Student: The target is a response regulator transcription factor from Ignavibacteria, possibly just one domain of it: MRSLKILIADDYEPFRIELAEFLKSQEGFEVSAQVRDGLEAIALIPVLRPDIVLMDIGMPRLNGIEAARKIKEEFPHTKIVFVTVHEDVTYKAMAEMLHVDSYVCKSSLKQDLPKVLSEIKAGLLTNAD

The starting nanobody is: QVQLVETGGGLVQAGGSLRLSCATSGFTFSDYIMGWYRQAPGKERELVASIFPDGTALYADSVKGRFTISRDNAKNTISLEMNSLKPDDTAVYYCNIITLSLRGGGNWGQGTQVTVSS

Tutor: All structures and binding changes here are computed predictions, not lab measurements.

Student: The first step makes T99D and G104P in the binder's CDR3. T99 has a backbone hydrogen bond to target Y91, and G104 has no lasting contact. What happens?

Tutor: Computed binding goes up, and this becomes the working design. D99 keeps the bond and P104 finds no steady partner, so contacts don't explain the gain. Proline may stiffen the loop.

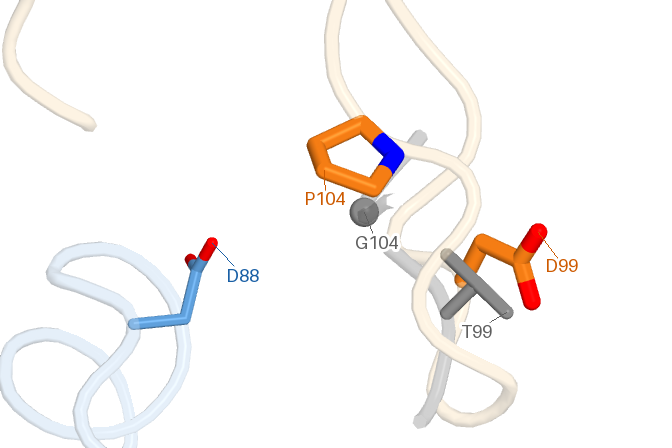
T99D and G104P near target D88, with old side chains gray, new ones orange and target residues blue. These views use one predicted model apiece and draw its polar contacts as dashes; the text goes by what most predictions agree on, which may be fewer bonds.

Student: Next come F52L and D54N in CDR2. F52 lies against target I65, E66, R69 and M94, while D54 forms a salt bridge with R69.

Tutor: The predicted loss is large, with no reliable placement of the binder. Asparagine lacks the charge that pairs with R69, and leucine offers less surface. Either could matter.

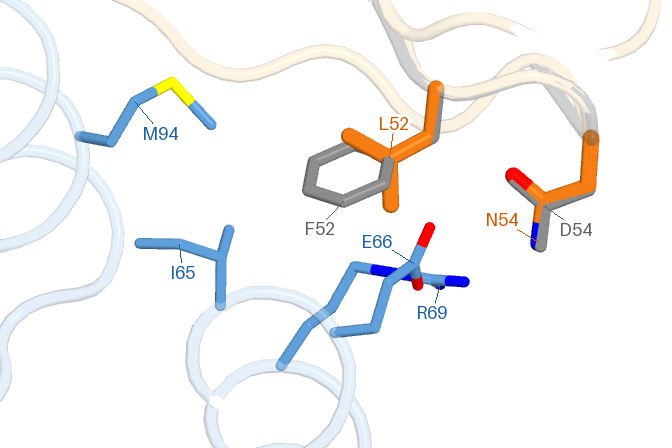
F52L and D54N overlaid on the earlier pose, by target I65, E66, R69 and M94.

Student: What about I33N in CDR1, with S101L? I33 grazes target I65, E66 and M94, and S101 grazes target Y91.

Tutor: Computed binding falls sharply. L101 makes a backbone hydrogen bond to Y91, but N33 only brushes M94, and binder S50 and F52 lose that methionine. Weaker hydrophobic packing may be responsible.

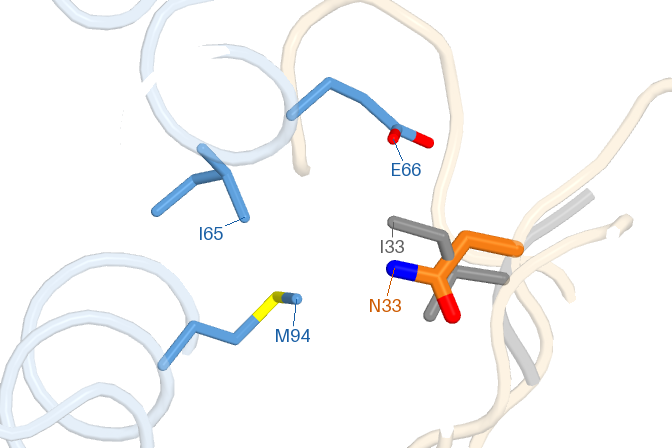
I33N beside target I65, E66 and M94.

Student: And S50L with F52L? Both old residues touch target M94, with F52 also covering I65, E66 and R69.

Tutor: The predicted effect is strongly negative, and no dependable pose emerges. Reshaping two neighbours together may spoil their fit against the target's helices.

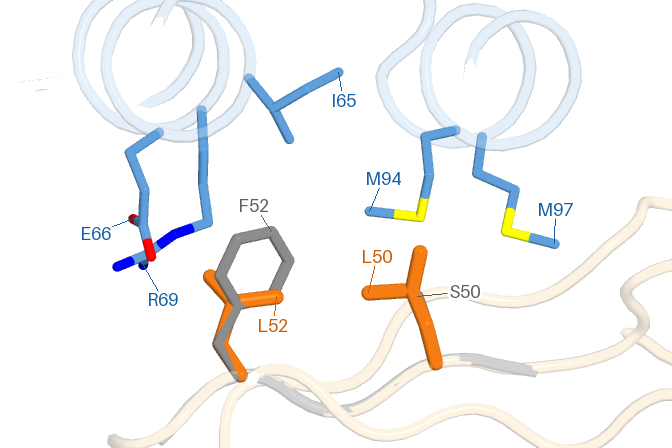
S50L and F52L overlaid on the earlier pose, near target I65, R69, M94 and M97.

Student: Now the same two positions get S50G and F52G, along with L58Y. L58 rests on target M97 and L98.

Tutor: That brings a large predicted loss and an uncertain pose. Glycines remove packing surface and add flexibility, a plausible cause, though tyrosine's part can't be separated.

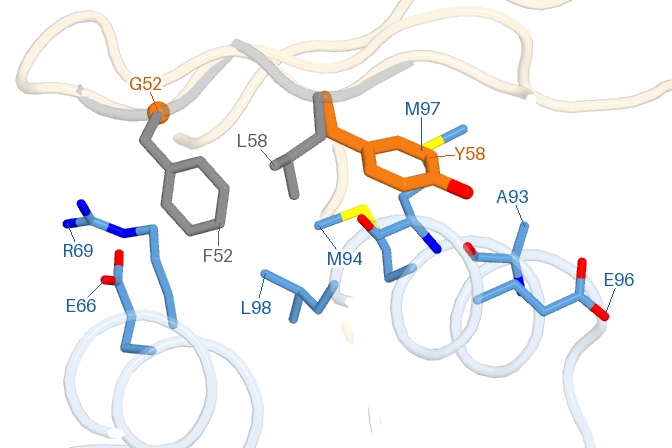
L58Y and F52G overlaid on the earlier pose, near target R69, M94, M97 and L98.

Student: How do D54L and L100W fare? D54 pairs with target R69. L100 touches target N63, I65 and Y91, with a backbone hydrogen bond to Y91.

Tutor: Computed binding drops steeply, and the new contacts can't be trusted. Leucine cannot form the salt bridge, and tryptophan may be too bulky for its site.

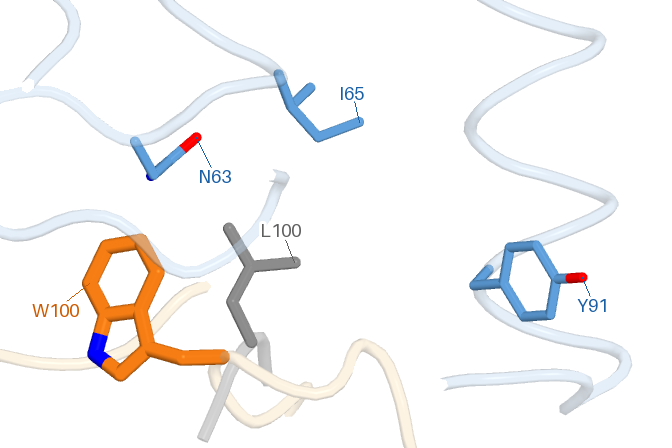
L100W with target N63, I65 and Y91.

Student: The next step pairs S50M with L102I. S50 meets target M94, and L102 meets target H86.

Tutor: The predicted effect is negative. M50 reaches target M94 and M97, but I102 loses H86 and the pose shifts. Binder Y37 gives up its hydrogen bond to target T90, while binder L47 and F52 leave M94. Those losses may outweigh the added reach.

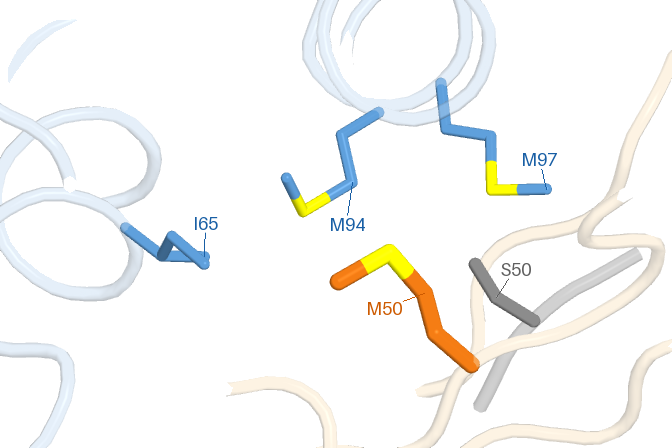
S50M among target I65, M94 and M97.

Student: What of I33M and Y59F? I33 skims target I65, E66 and M94, and Y59 skims target M97.

Tutor: Computed binding is essentially unchanged, so neither is kept. M33 settles against I65 and binder P104 against target D88, while F59 stays marginal. The extra contacts apparently add little.

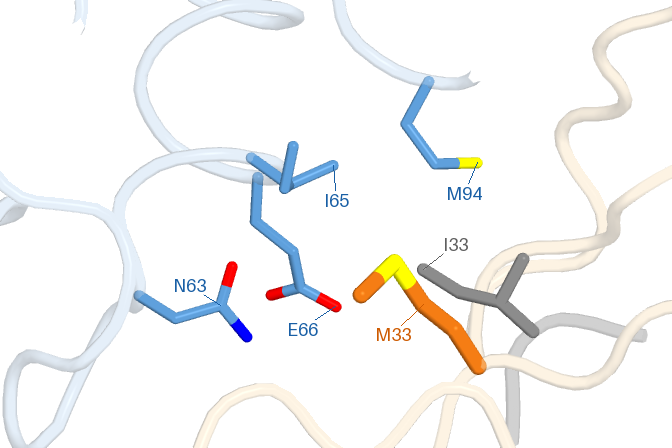
I33M near target N63, I65, E66 and M94.

Student: Then come S50F and L100V. S50 sits against target M94, and L100 against target N63, I65 and Y91.

Tutor: The predicted gain is large, and both join the working design. F50 spans target M94, M97 and L98, and binder F52 picks up L98. V100 adds target I57 but drops its backbone bond. Binder Y37 loses its bond to T90, and L47 and F52 leave M94. A broad ring on that hydrophobic helix face probably compensates, though valine may share the credit.

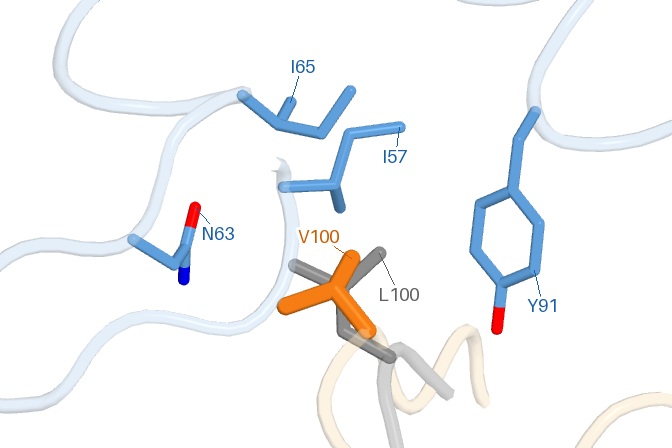
L100V with target I57, N63, I65 and Y91.

Student: From there, what do F50M and F52Y do? F50 covers target M94, M97 and L98, and F52 covers target I65, E66, R69 and L98.

Tutor: Computed binding goes far down, leaving no convincing pose. Flexible methionine may replace the ring poorly, or tyrosine's hydroxyl may not fit.

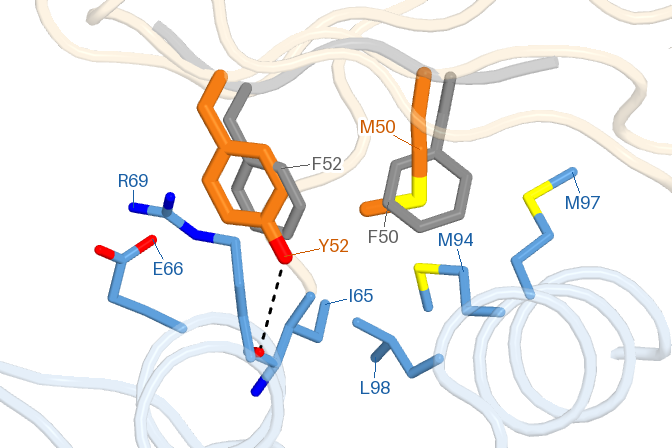
F50M and F52Y by target I65, E66, R69, M94, M97 and L98.

Student: Next are D54S, I98P and V100L. D54 bridges to target R69, I98 touches target M94, and V100 touches target I57, N63, I65 and Y91.

Tutor: A large predicted loss follows. S54 hardly reaches R69, and binder T56 loses its hydrogen bond there. P98 keeps M94, while L100 lies against target D88 and Y91. Loosening both R69 and the I57 patch likely costs more than new hydrogen bonds to Y91 return.

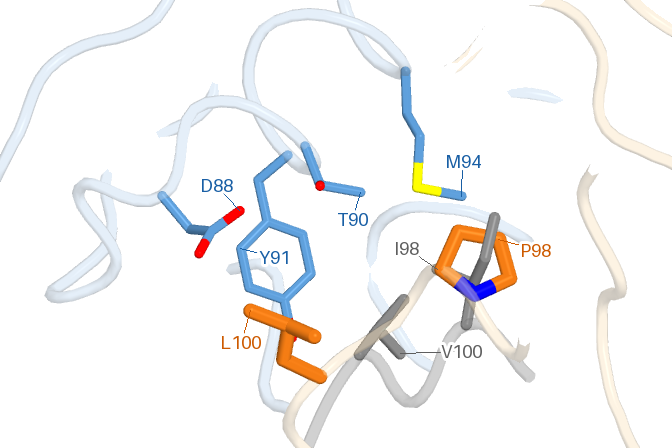
V100L and I98P near target D88, T90, Y91 and M94, with the old binder overlaid on the new pose.

Student: What about Y59D, R103K and G105N? Y59 brushes target M97, and the other two have no regular partner.

Tutor: The predicted effect is neutral, and the working design stands. The new residues remain just as peripheral, which probably explains it, although binder I98 gains target T90.

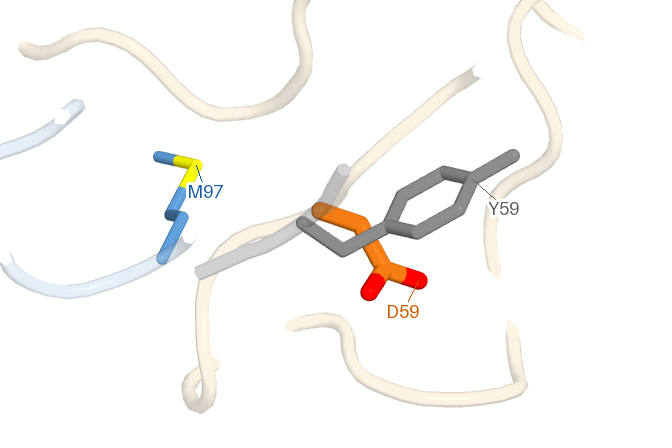
Y59D beside target M97.

Student: And I98D with S101R? I98 leans on target M94, while S101 has no stable contact.

Tutor: Computed binding goes down. D98 keeps M94 and adds a backbone bond to target Y91, R101 grazes target M59, and binder R103 forms a salt bridge with target D88. But binder V100 loses target N63 and I65. New polar contacts seem a poor trade for that packing.

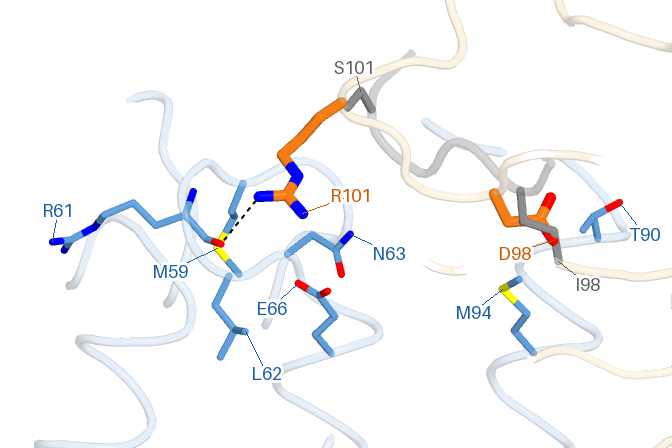
I98D and S101R with target M59, N63, T90 and M94.

Student: Now I33V and F52N. Here I33 touches target M94, and F52 touches target I65, E66, R69 and L98.

Tutor: The predicted effect is strongly negative, with the binder's position unresolved. Small, polar asparagine probably packs poorly there, though valine may contribute.

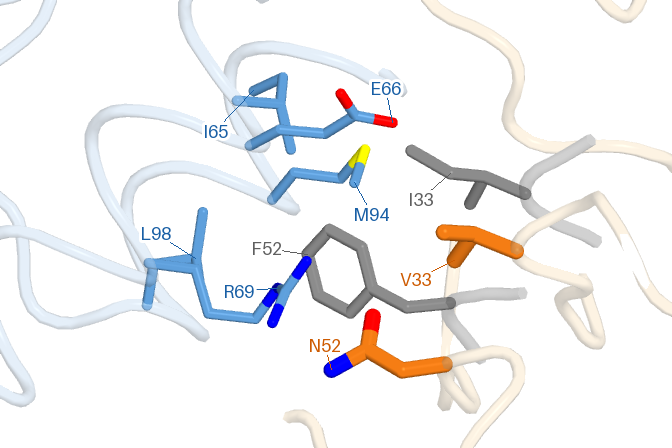
F52N and I33V near target I65, E66, R69, M94 and L98.

Student: What follows from F50S, D99H and P104G? F50 spans target M94, M97 and L98, D99 has its backbone bond to target Y91, and P104 now touches target D88.

Tutor: There is a large predicted loss. S50 holds only M94, G104 leaves D88, and H99 keeps the bond. Binder Y37, L47 and F52 regain their earlier contacts without rescuing it. That fits an important role for the ring, without isolating it.

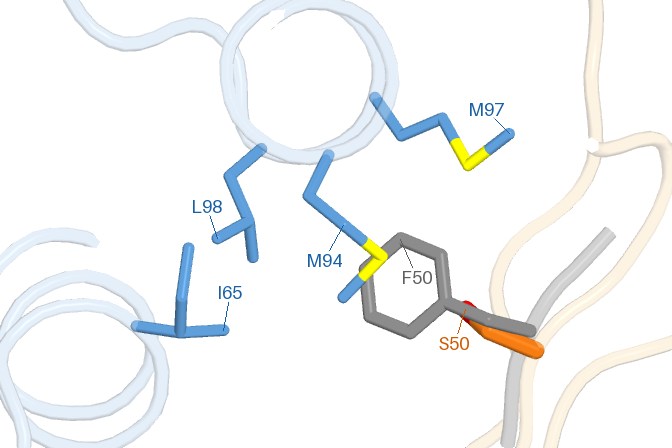
F50S with target I65, M94, M97 and L98.

Student: How about F52L, T56I and A57G? F52 contacts target I65, E66, R69 and L98. T56 lies against R69 and hydrogen bonds to it, and A57 has no steady partner.

Tutor: Computed binding goes up, and all three enter the working design. L52 keeps E66 and R69, and I56 rests on R69 without the bond. Binder F50 gains I65 as V100 loses it, binder P53 gains E66, and binder I98 gains target T90. F52L appeared earlier in two losing steps, so leucine may depend on its neighbours, perhaps on F50 taking over I65.

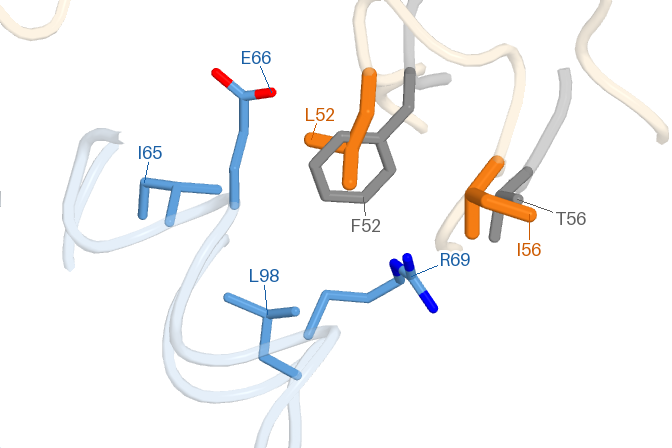
F52L and T56I beside target I65, E66, R69 and L98.

Student: And Y59E with L102Y? Y59 only skims target M97, and L102 only skims target V85.

Tutor: Computed binding holds about level, so neither carries forward. E59 stays marginal, and Y102 makes a backbone hydrogen bond to target Y91 with no evident benefit.

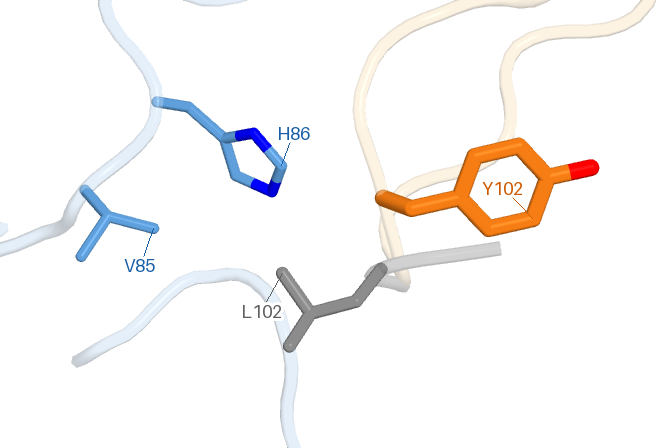
L102Y near target V85 and H86.

Student: Which design comes out best overall?

Tutor: The one carrying S50F, F52L, T56I, A57G, T99D, L100V and G104P. It has a confidently modelled interface and a large predicted gain over the start: QVQLVETGGGLVQAGGSLRLSCATSGFTFSDYIMGWYRQAPGKERELVAFILPDGIGLYADSVKGRFTISRDNAKNTISLEMNSLKPDDTAVYYCNIIDVSLRPGGNWGQGTQVTVSS

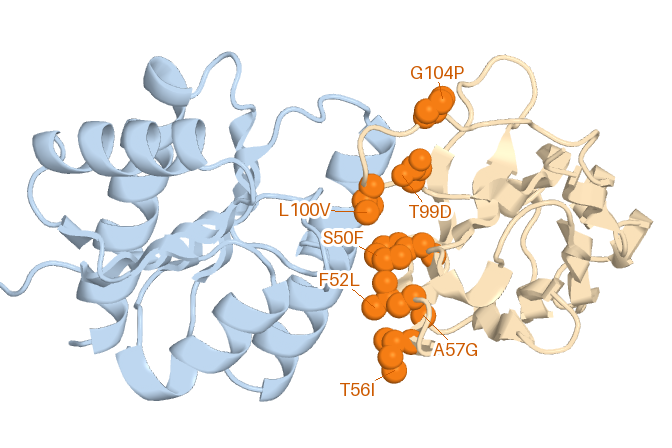
The final complex, with the target pale blue, the binder pale orange and side chains that differ from the start as orange spheres.

Student: So what does this target want from a binder?

Tutor: The predictions favor hydrophobic cover for target I65, M94, M97 and L98, centred on an aromatic binder F50 and supported by I33, L47, L58 and I98. At target R69, they favor a negative charge at binder position 54, flanked by nonpolar side chains at 52 and 56. In CDR3, they favor compact V100 against target I57 and N63, and a backbone bond from position 99 to target Y91, which survives several side chains.

They disfavor designs that remove the charge at binder position 54, put polar residues at 33, 52 or 98, or place tryptophan at 100, while position 59 appears tolerant. Since every step combines edits, these preferences are inferences that may depend on the neighbouring residues.